The target is an ABM domain-containing protein from Paenibacillus.

Target sequence: MFVKMYIYHVNLTRIAEYEKIMERADKLYKRYVNYELFYMESEEDPGKFIEVQTYASEELYEIGHKLINKDPEFMDLYQSFEAVLAPHNKEIHEETLRDH

Starting binder: MISKEQLLRAVKLLIDRIEDNGDDDDDGDPLIEALKLLMAYIEKRFGDDDELFKEYAELLNEILRKRR

The predicted pose of the binder on its target:
Amino acid sequence: MFVKMYIYHVNLTRIAEYEKIMERADKLYKRYVNYELFYMESEEDPGKFIEVQTYASEELYEIGHKLINKDPEFMDLYQSFEAVLAPHNKEIHEETLRDH
Amino acid sequence: MISKEQLLRAVKLLIDRIEDNGDDDDDGDPLIEALKLLMAYIEKRFGDDDELFKEYAELLNEILRKRR
Repeated sequence: MFVKMYIYHVNLTRIAEYEKIMERADKLYKRYVNYELFYMESEEDPGKFIEVQTYASEELYEIGHKLINKDPEFMDLYQSFEAVLAPHNKEIHEETLRDH
Repeated sequence: MISKEQLLRAVKLLIDRIEDNGDDDDDGDPLIEALKLLMAYIEKRFGDDDELFKEYAELLNEILRKRR
């Protein structure tokens, strides 16, 4: 199993918009790759989210994302995602976890 | 929809990554924060009676104890 994990802060007034963006992103990704998306808000730090994406392999992740990156909708989704991040902390922490 | 089994596998990978990093971790390690959040979510949604969940909860408690 290959896992991409992201940690970031969403603007507290735009969480509903964030959830719609994630729904659109999930539909886009599933056109190109078999993966599962999970995300959750921290109870101790409101607005902080952890996003987890699981893939059967790193190869499937790489092939799928080459196609996703060419889809014009992906850039629109990414710009929308950046716009809902907390205005004073737009940092996205990324981790990659591999099962061997 | 991600399954309990997929979440528990992600938890295992996260624990392995934290243990591989050893003791070069300072305060605010995002991997430990992610592990705590995943475990809390699994417990809330699926309960705490799964044997793997119990094993990983013990490992998390050991990780937190070593960091004090």

All structures and outcomes here are computer predictions, not laboratory measurements.

## Variant 1

Problem: Should Leu14→Glu with Ala34→Val bind worse than the reference, the best design so far (here, the starting binder)?

Solution: Yes, it is predicted to bind far worse. In the reference, Leu14 of the binder's first helix rests on target Met5 and Leu97, and Ala34 of its second helix on target Ile50. The variant has no reliable pose. Burying a charge against those hydrophobic side chains is probably costly, though valine may contribute too.

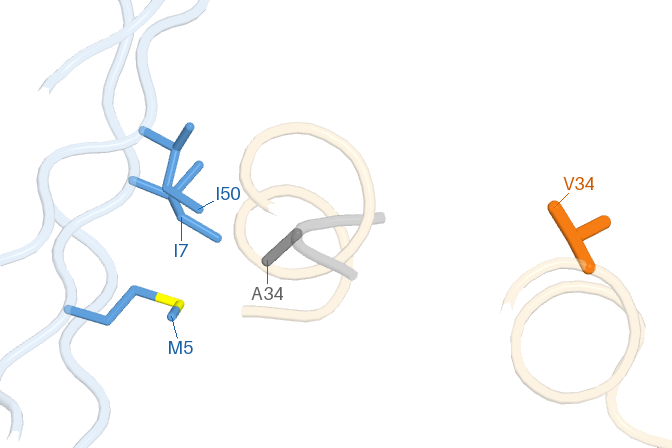
Ala34→Val laid onto the earlier pose near target Met5, Ile7 and Ile50, with the old side chain gray, the new one orange and target residues blue. Each close-up shows one of several predicted models, with close polar atoms joined by dashes; the text follows the consensus of the predictions, so the two can differ.

## Variant 2

Problem: Good or bad for binding: Arg9→Met with Leu31→Lys?

Solution: Very bad, by prediction. Binder Arg9 touches target Met1 and forms a salt bridge with target Asp99, while binder Leu31 leans on target Glu95. Methionine cannot keep that bridge, and lysine replaces a hydrophobic side chain with a charged one. With no dependable pose, the cause stays uncertain.

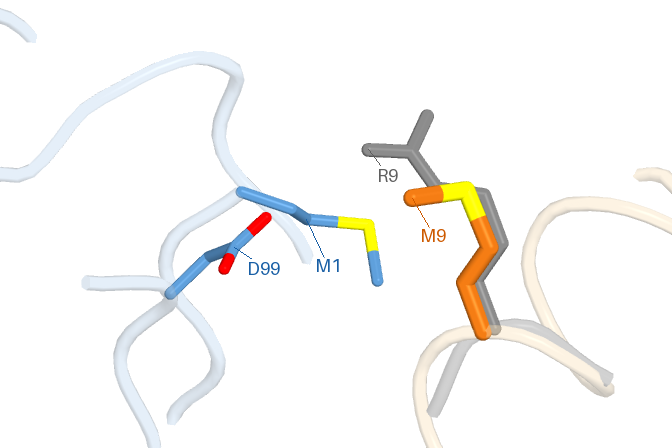
Arg9→Met beside target Met1 and Asp99.

## Variant 3

Problem: Does Ala34→Met impair binding?

Solution: No, it improves predicted binding. Alanine reaches only target Ile50, whereas methionine also meets Met5, Tyr6, Ile7 and Glu95. Its long, flexible side chain apparently fills vacant space over the target's strands. Nearby, binder Glu33 gains target Ile7 and binder Leu38 gains target Met5, although binder Leu37 leaves target Met40. This becomes the reference.

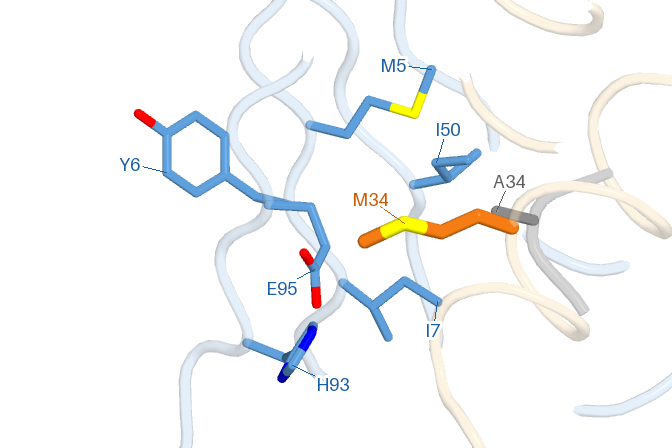
Ala34→Met among target Met5, Tyr6, Ile7, Ile50 and Glu95.

## Variant 4

Problem: Does Ile2→Leu with Gln6→Met help or harm binding?

Solution: It harms predicted binding. In the binder's opening loop, Ile2 lies against target Phe38; leucine keeps this contact and adds Glu36. Binder position 6 only grazes the target with either residue. Farther away, binder Leu38 loses target Met5 and Ile50, which may outweigh the gain. The reference stands.

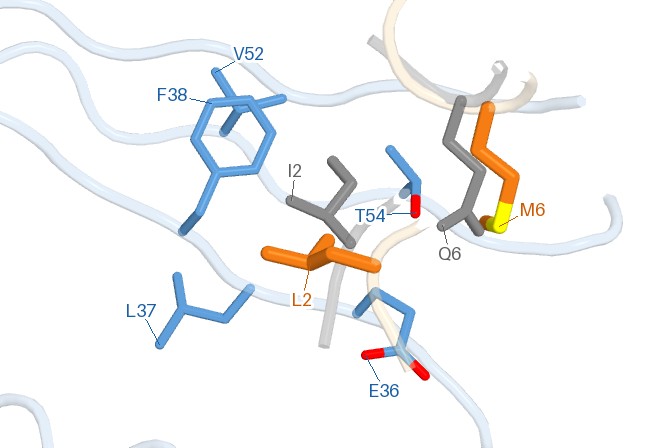
Ile2→Leu and Gln6→Met near target Glu36, Phe38 and Thr54.

## Variant 5

Problem: What is the binding verdict on Ile2→Val with Tyr41→Phe?

Solution: Unfavorable, with weaker binding expected. The shorter valine hardly reaches target Phe38, while phenylalanine covers target Phe38 and Met40 as tyrosine does. Binder Glu33 also loses its salt bridge to target Lys48, and binder Leu38 loses target Met5. Looser packing is a plausible cause, but neither mutation is tested alone.

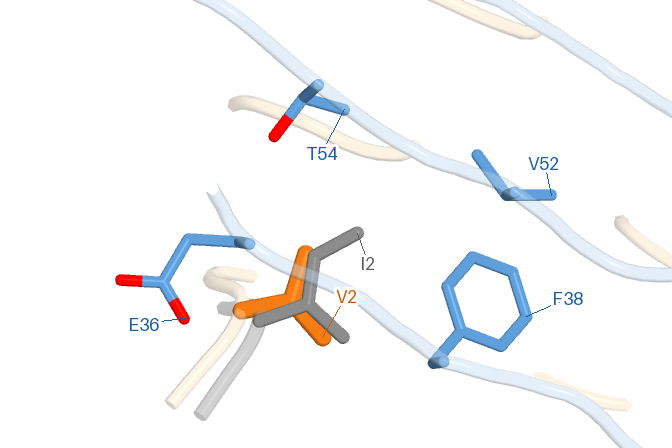
Ile2→Val near target Glu36 and Phe38.

## Variant 6

Problem: How does Ala10→Gly with Pro30→Lys stack up against the reference?

Solution: Behind it in predicted binding. Binder position 10 only brushes target Met1, Met5 and Leu97 either way, and lysine touches target His93 as proline does. The contacts do not explain the decline, though glycine can destabilize a helix.

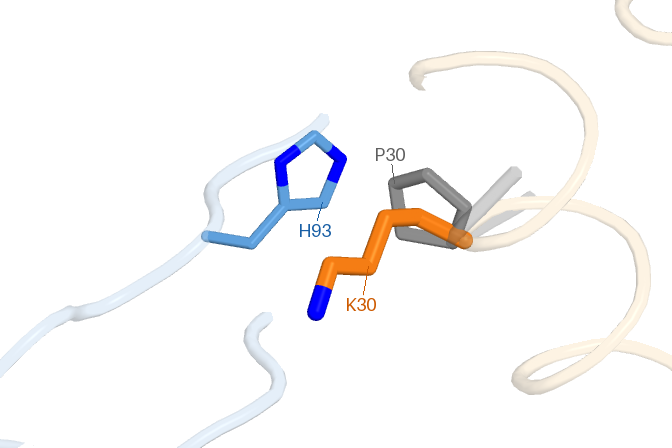
Pro30→Lys beside target His93.

## Variant 7

Problem: Should Leu13→Glu with Leu14→Phe bind worse than the reference?

Solution: Yes, far worse in the prediction. Binder Leu13 lies along target Leu97, Arg98 and Asp99, and binder Leu14 on target Met5 and Leu97. The variant yields no trustworthy pose. Glutamate may be repelled by Asp99, and phenylalanine may be too bulky for its site.

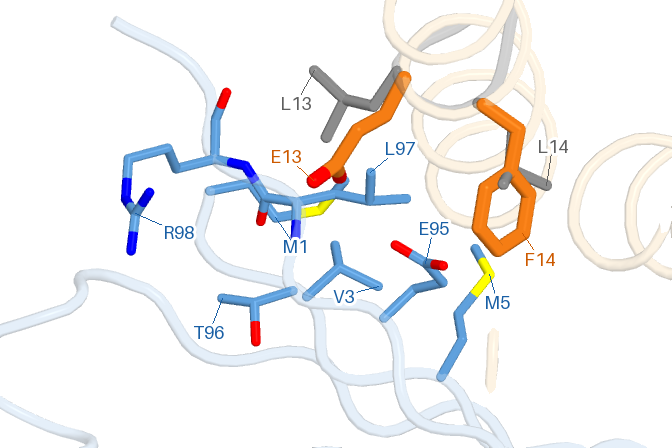
Leu13→Glu and Leu14→Phe laid onto the earlier pose near target Met5, Leu97 and Arg98.

## Variant 8

Problem: Good or bad for binding: Arg9→Glu with Leu37→Met?

Solution: Good, according to the prediction. At binder position 37, methionine keeps leucine's contacts with target Ser42 and Ile50 and extends to Met40. Binder Glu9 still touches target Met1, but trades the Asp99 salt bridge for a like-charge pairing, so that bridge appears dispensable. Binder Leu13 also exchanges target Arg98 for Val3, and binder Met34 loses target Ile50. Methionine's reach may explain the gain, but the effects cannot be separated. Both mutations enter the reference.

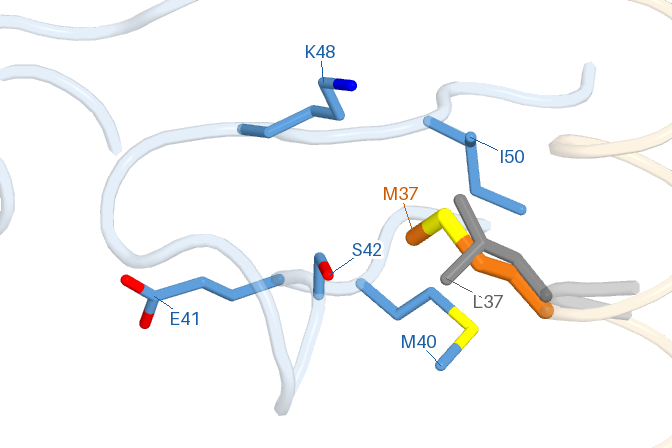
Leu37→Met near target Met40, Ser42 and Ile50.

## Variant 9

Problem: Does Ser3→Arg with Pro30→Val impair binding?

Solution: Yes, predicted binding is impaired. Binder position 3 makes no lasting contact with either residue, and valine replaces proline against target His93. Elsewhere, binder Met37 swaps target Met40 for Phe49, binder Leu13 loses target Val3, and binder Met34 regains target Ile50. These mixed shifts give no clear explanation.

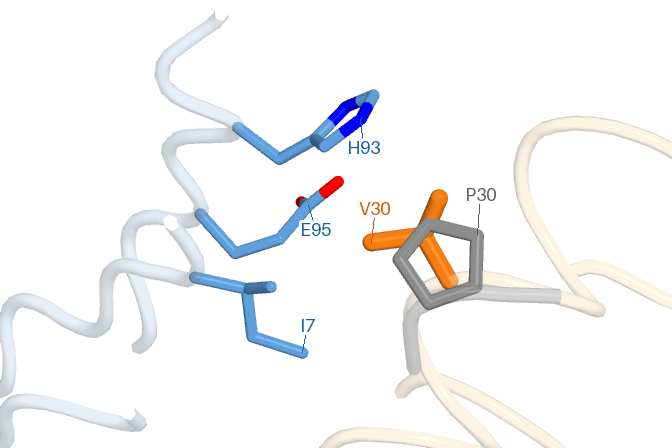
Pro30→Val near target Ile7, His93 and Glu95.

## Variant 10

Problem: Does Leu14→Ile with Leu38→Ile help or harm binding?

Solution: Neither, really; predicted binding is about level. Binder Ile14 preserves leucine's contacts with target Met5 and Leu97. Binder Leu38 spans target Met5, Phe38, Ile50 and Val52, whereas isoleucine retains only Ile50. Keeping similar size and hydrophobicity seems to be enough here, despite the lost contacts. The reference is unchanged.

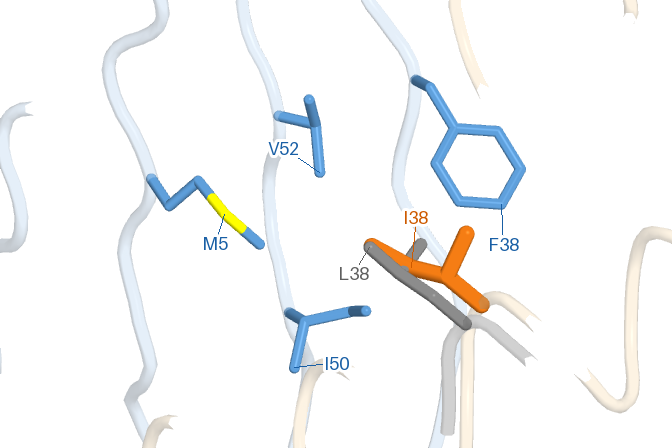
Leu38→Ile among target Met5, Phe38, Ile50 and Val52.

## Variant 11

Problem: What is the binding verdict on Leu7→Glu with Arg17→Ile?

Solution: Strongly unfavorable, with much weaker binding predicted. Glutamate takes leucine's place on target Phe38, pressing a charge against an aromatic ring. Isoleucine keeps arginine's contact with target Leu97 but cannot form its salt bridge to Glu95. Binder Leu38 also loses target Met5 and Ile50. Either mutation could account for the drop.

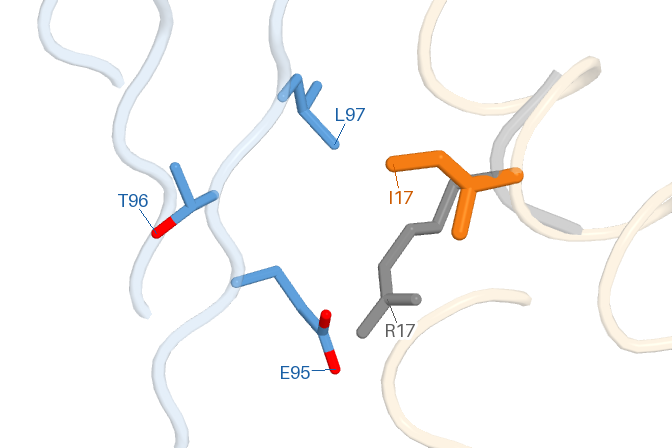
Arg17→Ile beside target Glu95, Thr96 and Leu97.

## Variant 12

Problem: How does Glu33→Tyr with Leu38→Ile stack up against the reference?

Solution: Far behind in modelled binding. Tyrosine keeps glutamate's contacts with target Ile7 and Lys48, but gives up the Lys48 salt bridge and forms a hydrogen bond to target Ser42. Binder Ile38 holds target Met5 and Ile50 while losing Phe38 and Val52. Since Leu38→Ile is tolerated in variant 10, suspicion falls on tyrosine or on the combination.

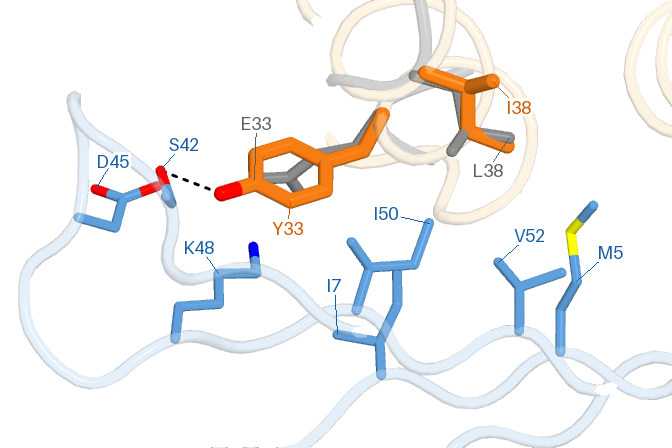
Glu33→Tyr and Leu38→Ile near target Met5, Ile7, Ser42, Lys48 and Ile50.

## Variant 13

Problem: Should Ala10→Asp with Met34→Ser bind worse than the reference?

Solution: Yes, it is expected to bind far worse. Small, polar serine keeps target Met5 but loses methionine's reach to Tyr6, Ile7 and Glu95, probably reopening the space filled in variant 3. Aspartate replaces alanine's contact with target Val3 by a hydrogen bond to Thr54. Binder Met1 also loses its backbone hydrogen bond to target Glu36, so the damage may be shared.

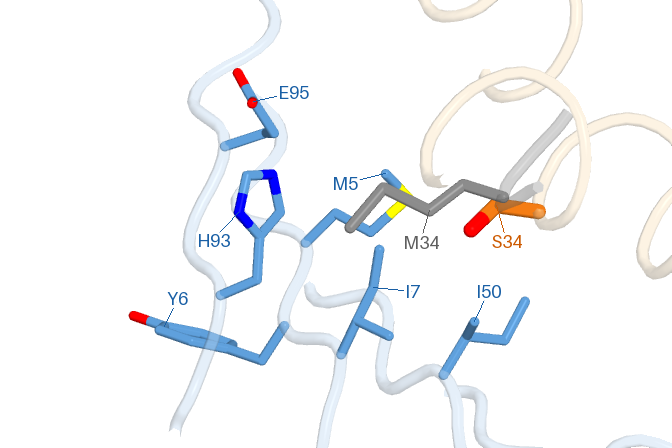
Met34→Ser among target Met5, Tyr6, Ile7 and Glu95.

## Variant 14

Problem: Good or bad for binding: Gln6→Phe with Leu31→Ala?

Solution: Bad, in the prediction. Phenylalanine settles against target Glu36, which glutamine only skims, while binder Met1 and Ile2 lose their hold on that residue. The ring may displace the binder's opening loop. Alanine still touches target Glu95, but offers less surface than leucine.

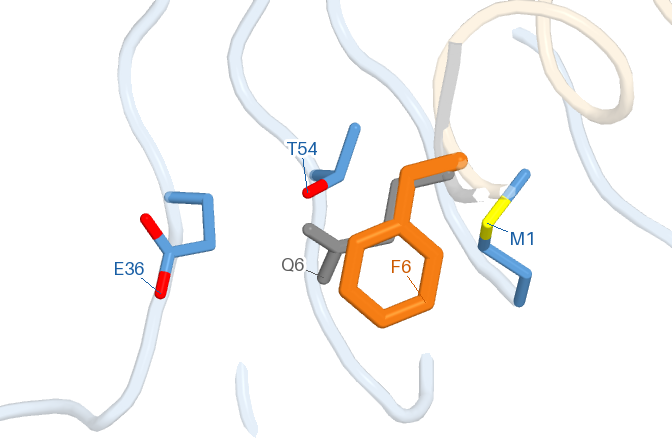
Gln6→Phe near target Met1, Glu36 and Thr54.

## Variant 15

Problem: Does Asp27→Arg with Pro30→Val impair binding?

Solution: No, predicted binding improves. Binder Asp27 has no stable target contact, whereas arginine forms a salt bridge with target Glu95. Valine keeps proline's contact with target His93. Binder Leu13 trades target Val3 for Arg98, binder Met34 regains target Ile50, and binder Met37 loses target Met40. Pro30→Val also appears in the poorer variant 9, so the new bridge is the likelier benefit, though it is not tested alone. Both mutations join the reference.

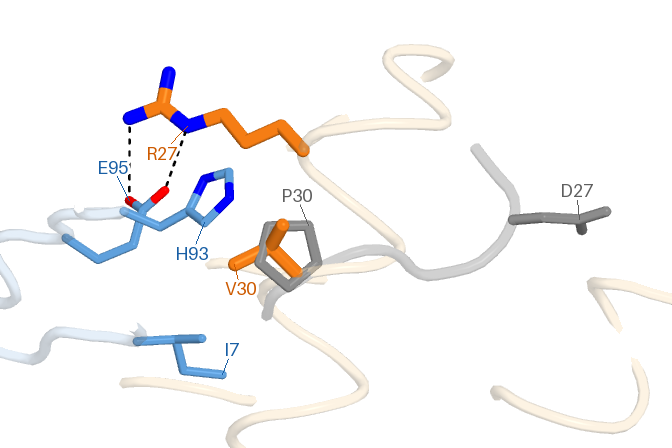
Asp27→Arg and Pro30→Val near target His93 and Glu95.

## Variant 16

Problem: Does Glu9→Phe with Leu14→Phe help or harm binding?

Solution: It greatly harms predicted binding. Binder Phe9 lies on target Met1 and Asp99, removing glutamate's like-charge pairing, and binder Phe14 keeps leucine's partners, target Met5 and Leu97. However, binder Leu38 loses target Phe38 and Ile50, and binder Leu13 loses target Asp99. Together with variant 7, this suggests that a ring at position 14 crowds the interface, although Phe9 may contribute.

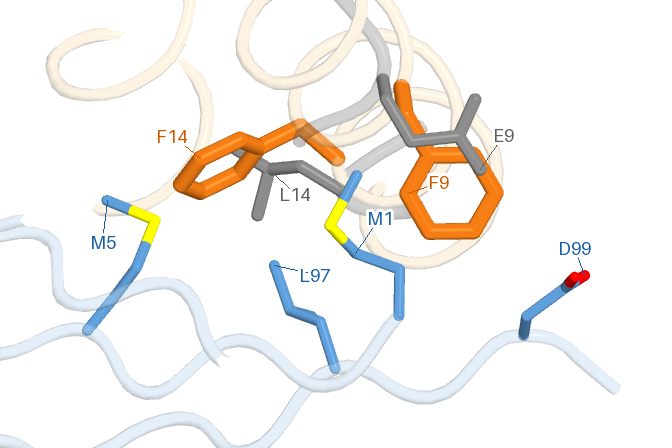
Glu9→Phe and Leu14→Phe near target Met1, Met5, Leu97 and Asp99.

## Variant 17

Problem: What is the binding verdict on Lys44→Arg?

Solution: Indifferent, with no real change predicted. Either side chain, on the binder's second helix, forms a salt bridge with Glu43 in a target loop, so the two positive residues appear interchangeable. The reference keeps lysine.

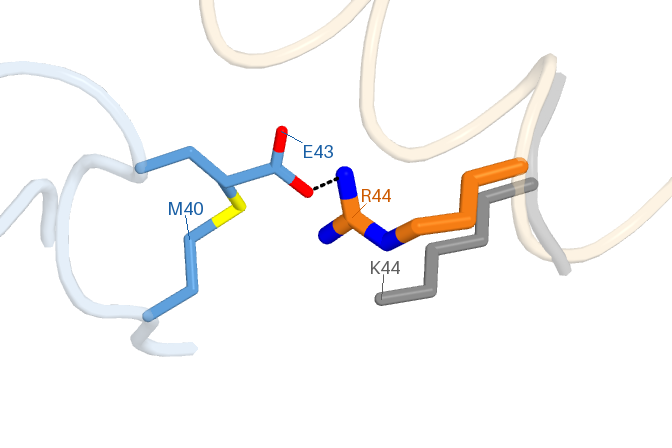
Lys44→Arg near target Met40 and Glu43.

## Variant 18

Problem: How does Ile2→Lys with Leu31→Val stack up against the reference?

Solution: Behind it in predicted binding. Binder Ile2 rests on target Glu36 and Phe38, but lysine finds no lasting partner, and binder Met1 loses its hydrogen bond to Glu36. Valine maintains leucine's contact with target Glu95, while binder Leu38 loses target Phe38 and Ile50. The opening loop seems to lose its hydrophobic anchor, though valine may share responsibility.

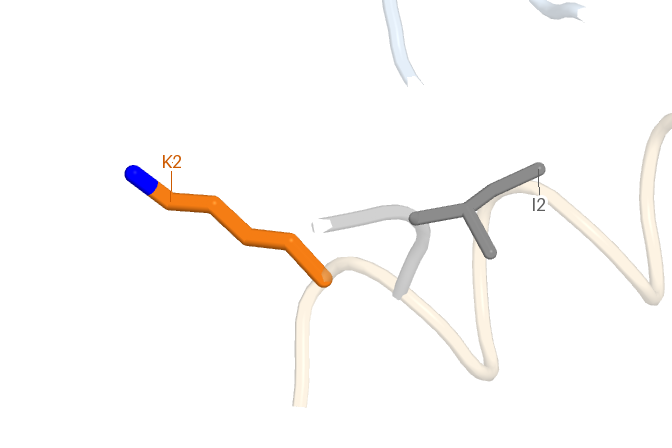
Ile2→Lys, with the old binder laid onto the new pose and no target residue close enough to draw.

## What this target wants

Variant 15 is the best design overall, carrying Arg9→Glu, Asp27→Arg, Pro30→Val, Ala34→Met and Leu37→Met. Its interface is modelled with confidence, and it is predicted to bind far better than the starting binder.

Final binder: MISKEQLLEAVKLLIDRIEDNGDDDDRGDVLIEMLKMLMAYIEKRFGDDDELFKEYAELLNEILRKRR

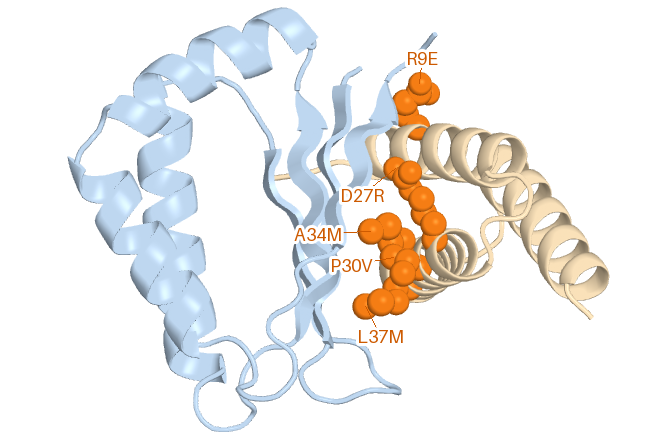
The final complex, with the target pale blue, the binder pale orange and side chains that differ from the start as orange spheres.

The predictions favor hydrophobic coverage of the target's strands. The clearest case is a long, flexible methionine at binder position 34, reaching target Met5, Tyr6, Ile7, Ile50 and Glu95. Around it, the favored binder has Met37 on target Ser42 and Ile50, Leu38 on target Met5, Phe38, Ile50 and Val52, and Tyr41 on target Phe38 and Met40. Binder Ile2 and Leu7 also cover target Phe38, while binder Leu13 and Leu14 cover target Leu97. Isoleucine appears tolerable at positions 14 and 38 together.

Around that core, the predictions favor positive side chains facing acidic ones: binder Arg17 and Arg27 with target Glu95, and lysine or arginine at position 44 with target Glu43. A salt bridge to target Asp99 seems optional.

The predictions disfavor variants that put a charge at binder positions 2, 7, 10, 13 or 14, an aromatic ring at 6, 9, 14 or 33, or valine or serine at 34. Every variant replacing Ile2 or Leu31 also falls behind. These warnings all come from paired mutations, so they mark risks and do not establish the effect of any single change.